A minibinder for a hydrophobic face of a thymidylate kinase-like protein

The site on this target, a bacterial thymidylate kinase-like domain-containing protein, posed a problem of covering grease. Its helices presented a long stretch of aromatic and aliphatic side chains, with few polar groups to orient a partner. The starting design was an 88-residue minibinder with two helices. All structures and binding effects described here were computed, and none was measured.

Target sequence: MKNNKVRIITFSGVDGAGKTTILTEFSRILATKYQENIVFLRHRPSILPILSAIKHGRKKASEKTMESLPRTGGNKSKLSSYIRFFYYLTDFILGQWIVYFKYSLNGKIIIYDRYYFDFIFDSRRSNIDLSEGFVSFFYRFVFKPEMNIFLYADPDIILQRKQELDKQTIEKLTQKYVSFFNKQKNNKQYICIENIDISDTLEHIEKIYSEKIGKGENA

Starting binder: MSFEFSEEFFDFLLENLETTLEFIPFLSSILKELIKKASEEGDDELKEVLKAFFEKLKEYEKIFKKFFEKMKELSKEFKKYKKEFKNF

The predicted pose of the binder on its target:
């Protein structure tokens, strides 16, 4: 009854920025202090491969198509990149409805560990070599969560915990998220936080949550 | 505890139903082009996968259209109820 205002929350951040710790602790605060039921989700393509396999009756065709698609970027992989992108996109867009019916309509707050913006900025991790501008256009078809948290940290701290990226790449990626979040029409839903102290970060996120459920959106 | 209906809930549903119903025909158009490309390259297995995908989108389009019509109807009923309640 009380909280019809914040049903979907997303957490993004460069690996090593403390995302998992913050996500876990904030979910505990929601469950204990606010008595909310929480479901944790990570985005994965999961619906469309099942539908394709059922229709064909053979996993071989789907696996062959996915296996034959280039895993590195290049001009010769352009068709493969479009197919992988639209496959992923469809799974995301149709899947968001299934998630919503399954969890949100049953009174649960959905917490996403990563969301569509993570796909925009890390398209090579998904084996899709298409421009960020092209991919970001399709965010228009995606649900807009009420709270989107991007966590960043000192690149040197991130590198101590994970050596997946170099310092320049971490800085560039952080800038891309901040820019994208600041450009959203309802930018109050998109919050960038430097995670220096876990307690302070959690207080900040909780303050935003509390304001949204207590004040509501401007009518 | 059960979910409660609100104007925000119906606005969210109707807005996202509209964009989903925009997306499906757009994607169907893209799939037709990808099917054509697969045919030109002689990839019959990919062609059949894409055709199955296209047929599933047509089925989902019908489901979402029915859902949209029902939610528009319920939204109108909810707004009438809210208006009558406010006139007390």
């Amino acid at each position: 009854m009380k909280n019809n205002k914040v049903r979907i929350i997303t957490f993004s951040g460069v690996d090593g920025a403390g995302k998992t710790t913050i996500l876990t602790e904030f979910s505990r605060i929601l469950a204990t202090k606010y008595q909310e039921n929480i479901v944790f989700l990570r985005h994965r393509p999961s619906i469309l491969p099942i539908l394709s396999a059922i229709k064909h009756g053979r996993k071989k065709a789907s696996e062959k198509t996915m296996e034959s698609l280039p895993r590195t970027g290049g001009n010769k992989s352009k068709l493969s990149s479009y197919i992988r992108f639209f496959y992923y996109l469809t799974d995301f867009i149709l899947g968001q409805w299934i998630v919503y019916f399954k969890y949100s309509l049953n009174g649960k707050i959905i917490i996403y560990d990563r969301y569509y913006f993570d796909f925009i900025f890390d398209s090579r991790r998904s084996n899709i070599d298409l421009s960020e501008g092209f991919v970001s256009f399709f965010y228009r078809f995606v649900f807009k969560p009420e709270m989107n948290i991007f966590l960043y940290a000192d690149p040197d701290i991130i590198l101590q915990r994970k050596q997946e990226l170099d310092k320049q790449t971490i800085e560039k990626l952080t800038q891309k998220y901040v820019s994208f979040f600041n450009k959203q029409k309802n930018n109050k839903q998109y919050i960038c936080i430097e995670n220096i102290d876990i307690s302070d970060t959690l207080e900040h996120i909780e303050k935003i949550y509390s304001e949204k459920i207590g004040k509501g959106e401007n009518a | 505890m059960s979910f409660e209906f609100s104007e925000e809930f119906f606005d969210f549903l109707l807005e996202n139903l509209e964009t989903t119903l925009e997306f499906i025909p757009f994607l169907s158009s893209i799939l037709k082009e990808l099917i054509k490309k697969a045919s030109e390259e002689g990839d019959d297995e990919l062609k059949e996968v894409l055709k199955a995908f296209f047929e599933k989108l047509k089925e989902y389009e019908k489901i979402f259209k029915k859902f949209f019509e029902k939610m528009k109807e319920l939204s109108k009923e909810f707004k009438k109820y809210k208006k009558e309640f406010k006139n007390f």

Each variant was made from the baseline, the best design up to that point. Residues belong to the binder unless assigned to the target.

The first variant combined F12W, L46G, F67Y and F88Q, and predicted binding was weaker. On helix 1, Trp12 kept the old contacts with target Tyr100 and Phe143 and added target Lys5 and Val6. On helix 2, Gly46 lost target Ile83, while Tyr67 left target Trp97 and only grazed target Phe101. Loop position 88 remained outside the interface. The losses may have outweighed the gain, but no mutation was isolated.

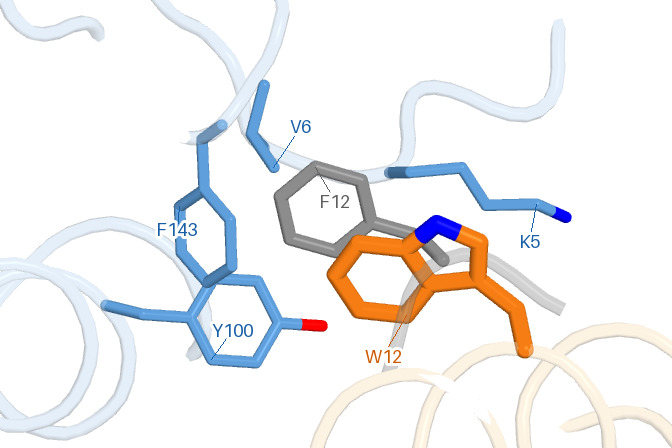
F12W beside target Lys5, Val6, Tyr100 and Phe143, with the old side chain gray, the new one orange and target residues blue. Only one of the repeated predictions is pictured each time, with dashes for its possible hydrogen bonds; the text counts only contacts that most of the models share.

F26D with L34Y was predicted to be harmless. Asp26 gave up the contact with target Phe138, whereas Tyr34, farther along helix 1, replaced a marginal leucine and settled against target Leu79, Tyr82, Ile83 and Phe86. One patch of burial perhaps paid for the other, and the baseline stood.

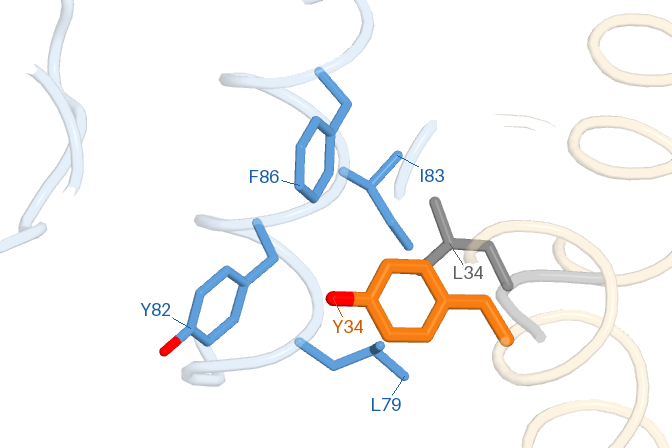
L34Y with target Leu79, Tyr82, Ile83 and Phe86.

Together, F12V, N16I, L17Y and F67V were predicted to be very damaging. Val12 and Ile16 both lost target Phe143, Val12 also lost target Tyr100, and Val67 no longer reached target Trp97. Tyr17 added target Phe101, and the binder shifted. Reshaping so much around the target's aromatic cluster probably spoiled the fit.

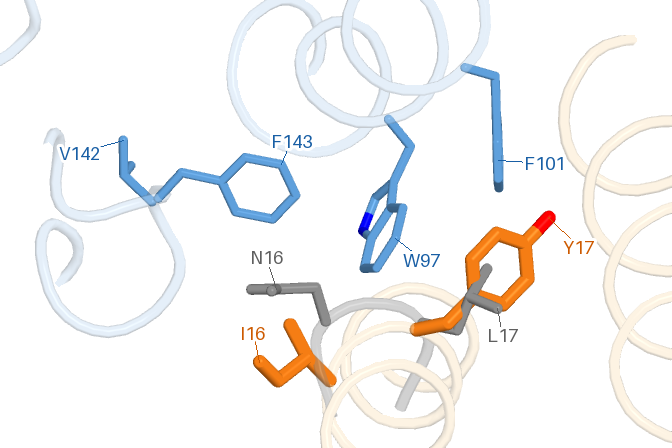
N16I and L17Y near target Trp97, Phe101 and Phe143.

S2P and L27E left predicted binding about the same and were not kept. Loop position 2 stayed free of the target. Glu27 still lay against target Phe86 and replaced the leucine's packing against target Thr90 with a hydrogen bond, which may have offset the cost of placing a charge there.

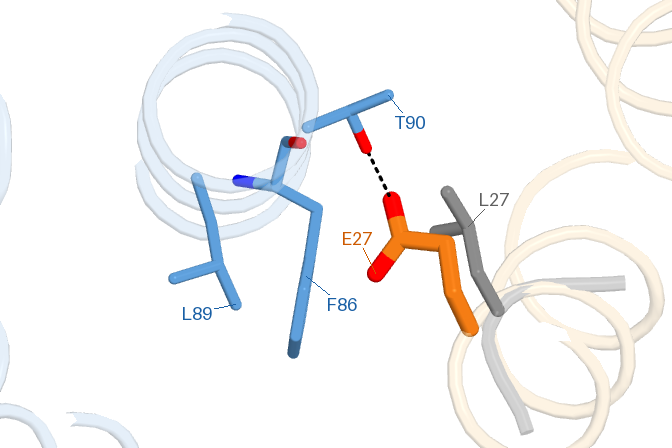
L27E with target Phe86, Leu89 and Thr90.

For M1V, F12L, E22Y and F26Y, the predicted effect was strongly negative. Leu12 lost target Tyr100 and Phe143, and Tyr22 traded a salt bridge to target Arg140 for contact with target Phe141. Tyr26 kept target Phe138 and added its neighbor Phe137, while position 1 remained peripheral. The contacts did not single out a cause.

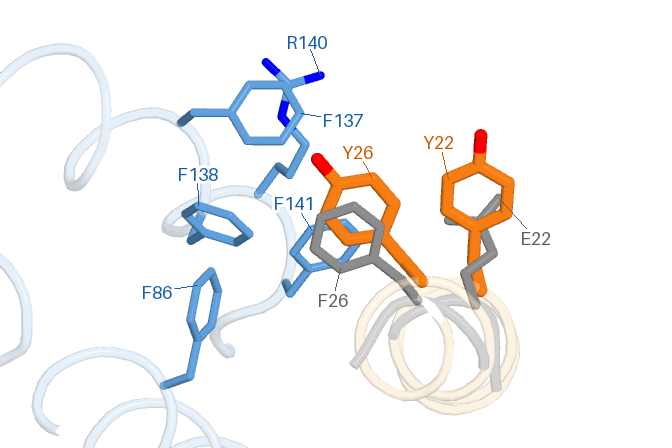
F26Y and E22Y beside target Phe137, Phe138, Arg140 and Phe141.

F9Y, F23H, F53Y and Y60W made predicted binding much weaker. The binder could not be placed reliably, so there were no new contacts to read. Phe23 had nestled among target Leu89, Thr90, Ile93 and Phe141, plausibly a poor home for a polar histidine. However, the other mutated positions had also touched the target.

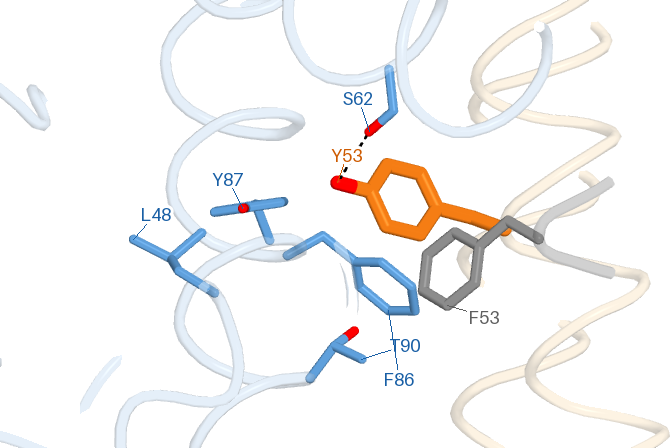
F53Y with target Leu48, Phe86, Tyr87 and Thr90.

T19D and E22D were predicted to be tolerated, without displacing the baseline. Asp19 only brushed target Phe141, where the threonine had rested, and the shorter Asp22 lost the salt bridge to target Arg140. That ion pair apparently contributed little.

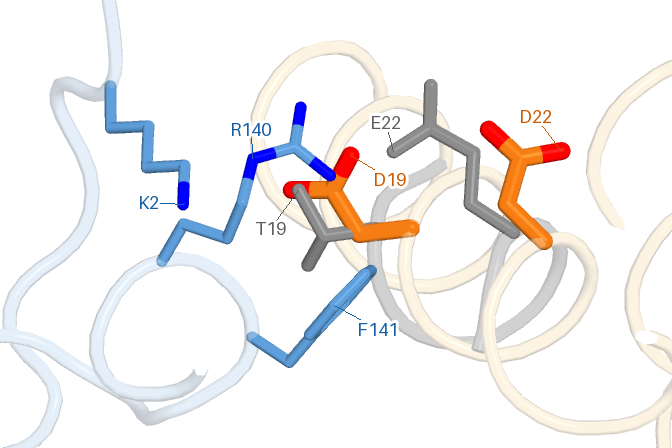
T19D and E22D near target Arg140 and Phe141.

The pair F12W and L27M was predicted to be helpful and became the baseline. The larger ring of Trp12 extended to target Val6 while retaining target Tyr100 and Phe143. Met27 held target Phe86 but released target Thr90. Broader aromatic coverage or methionine's flexibility could have been responsible, even though Phe9, Leu13 and Phe67 lost some contact.

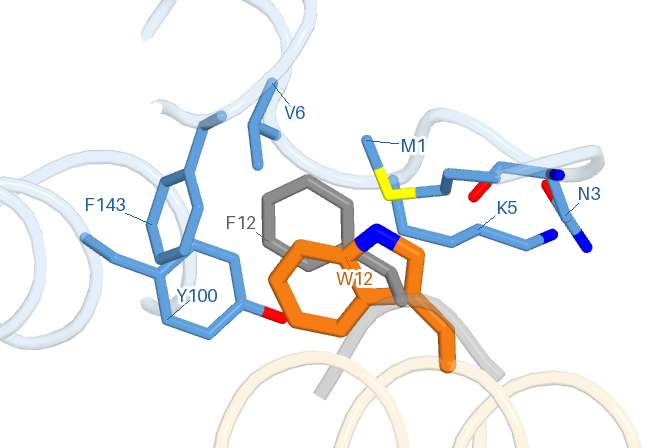
F12W among target Lys5, Val6, Tyr100 and Phe143.

With E8H and W12V, predicted binding was essentially unchanged, and the baseline stayed. His8 lost a glancing contact with target Lys5, and Val12 lost all the tryptophan's packing. Meanwhile Phe9 regained target Leu105 and Phe67 regained target Trp97, suggesting that other residues could compensate for a small side chain at position 12.

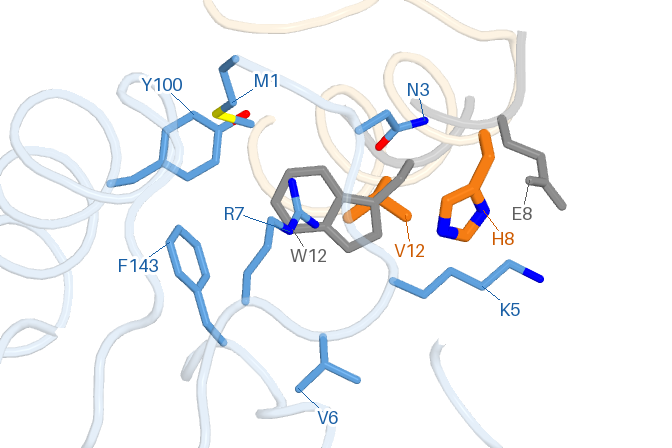
W12V and E8H with target Lys5, Val6, Tyr100 and Phe143.

The variant carrying L17Q, L50Q, Y60L and F67Q was predicted to be very harmful. Gln17 still met target Trp97, but Gln50 loosened from target Ile83 and Gln67 lost target Phe101. Leu60 kept target Leu94 and added target Ile50 as the binder moved. Polar amides were probably poor replacements for hydrophobic side chains along this face.

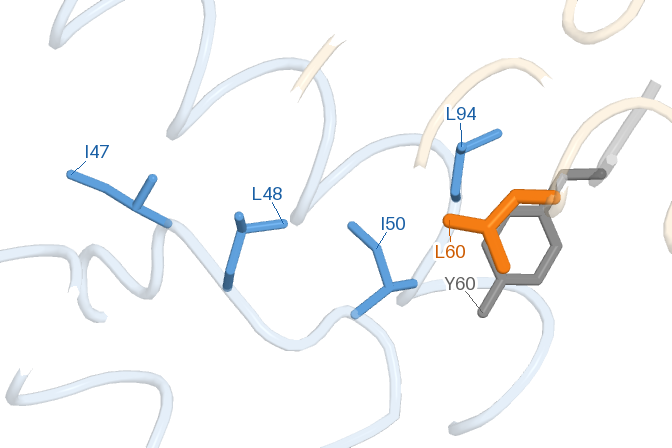
Y60L beside target Ile47, Leu48, Ile50 and Leu94.

T19L, L46G, F53W and F67Y gave stronger predicted binding, and all were carried forward. Tyr67 kept target Phe101 and now both leaned on and hydrogen-bonded to target Tyr100. Trp53 offered a larger ring to the same target Phe86, Tyr87 and Thr90, and Leu19 a greasier partner to target Phe141. Gly46 lost target Ile83. The binder shifted, bringing loop residues Phe3 and Ser6 against target Asn4. Any of these gains might have contributed.

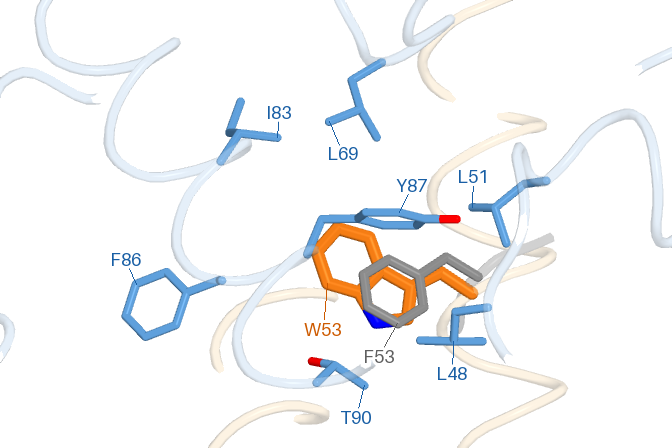
F53W with target Leu48, Ile83, Phe86, Tyr87 and Thr90.

The predicted effect of S2T, F3L, S6T and F23Q was sharply negative. In the loop, Thr2 and Thr6 made no stable contact, the hydrogen bond to the backbone of target Asn4 disappeared, and Leu3 moved to target Leu105. Gln23 lost target Leu89 and Thr90, although it gained target Phe138. An amide in that hydrophobic patch was a plausible culprit.

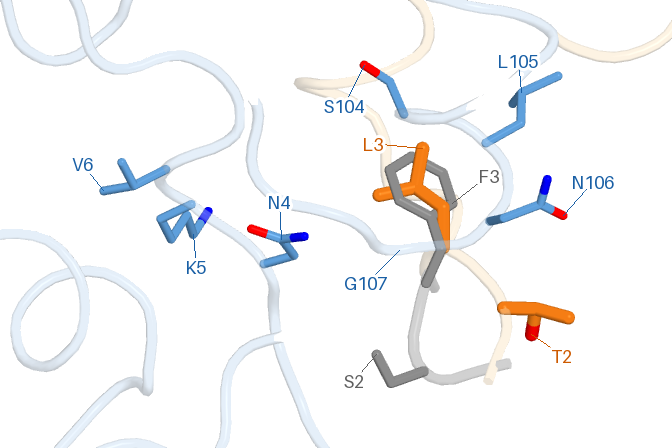
F3L and S2T near target Asn4, Lys5, Leu105 and Gly107.

S6T, E41F, E48N and F64L were predicted to be harmless and were not retained. Thr6 again lost the backbone hydrogen bond, which therefore seemed dispensable. Neither Phe41 nor Asn48 engaged the target. Leu64 kept target Trp97 and exchanged target Leu94 for target Phe101, perhaps preserving similar burial.

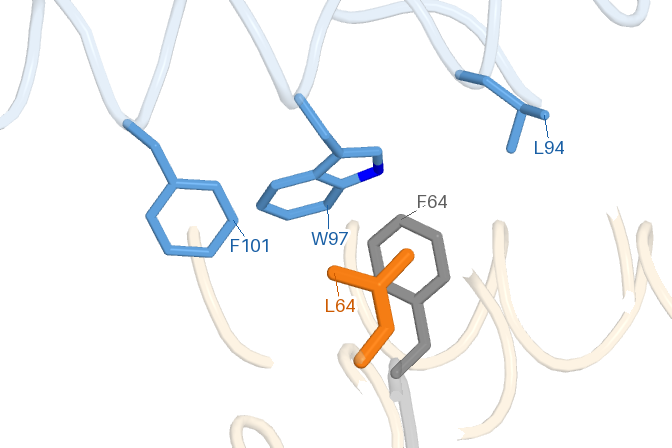
F64L with target Leu94, Trp97 and Phe101.

S2G with F3V had a neutral predicted effect, leaving the baseline in place. Gly2 stayed peripheral, and Val3 touched target Leu105 instead of target Asn4, Lys5 and Gly107. This tolerance in the loop pointed toward F23Q as the cause of the earlier drop.

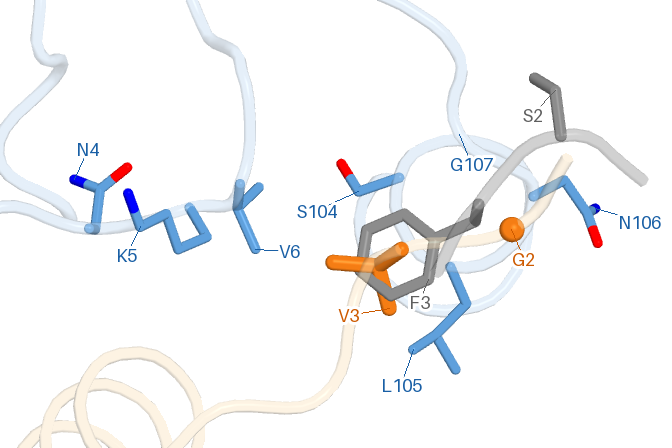
F3V and S2G beside target Asn4, Lys5, Leu105 and Gly107.

After N16I and W53I, predicted binding was far weaker. Ile16 retained target Trp97 and Phe143, while Ile53 lost target Phe86. The binder shifted and its loop left target Asn4. Losing the broad ring may have mattered, but N16I had also appeared in an earlier, much weaker variant and could have shared the blame.

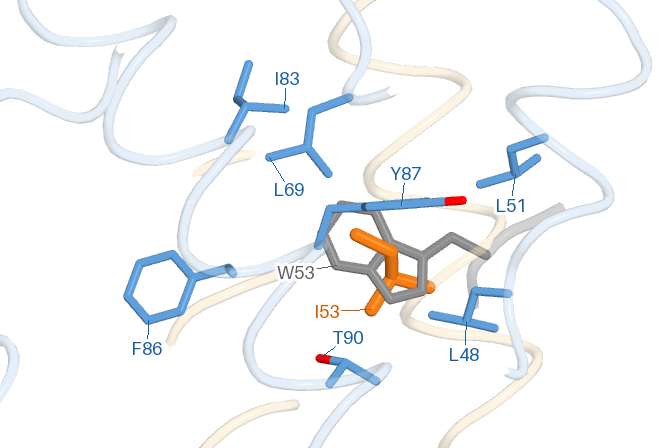
W53I with target Leu48, Ile83, Phe86, Tyr87 and Thr90.

The best design overall carried F12W, T19L, L27M, L46G, F53W and F67Y. Its interface was confidently modelled, and its predicted binding was stronger than that of the starting binder.

Final binder: MSFEFSEEFFDWLLENLELTLEFIPFMSSILKELIKKASEEGDDEGKEVLKAWFEKLKEYEKIFKKYFEKMKELSKEFKKYKKEFKNF

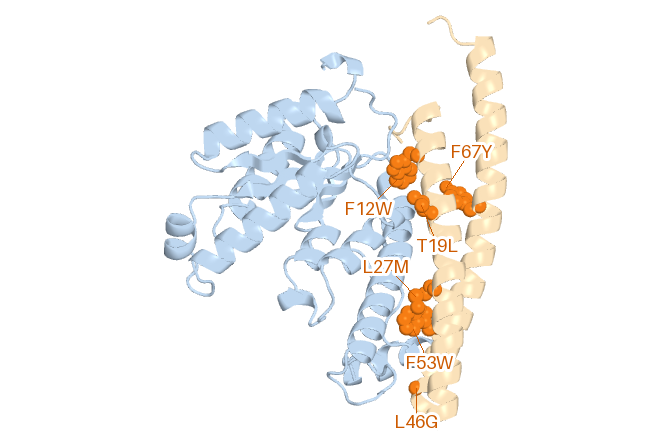
The final complex, with the target pale blue, the binder pale orange and side chains that differ from the start as orange spheres.

The predictions favored a continuous hydrophobic face across both helices. Its likeliest anchors were Phe23, against target Leu89, Ile93 and Phe141, and a large aromatic at position 53, against target Phe86 and Tyr87. Around target Trp97, Tyr100 and Phe101, the favored arrangement had Asn16, Leu17, a hydrophobic residue at 64 and a ring at 67, where tyrosine could add a hydrogen bond. Trp12, Leu19, Met27 and Gly46 belonged to advantageous combinations, but context mattered, since Trp12, Gly46 and Tyr67 also occurred together in a weaker one.

The N-terminal loop and the salt bridge from Glu22 appeared negotiable, and acidic residues were tolerated at 19, 26 and 27 in the pairs tried. The predictions disfavored combinations that put a polar residue at 23, placed isoleucine at 16 while removing a ring at 53 or 67, or replaced several hydrophobic interface residues with glutamine.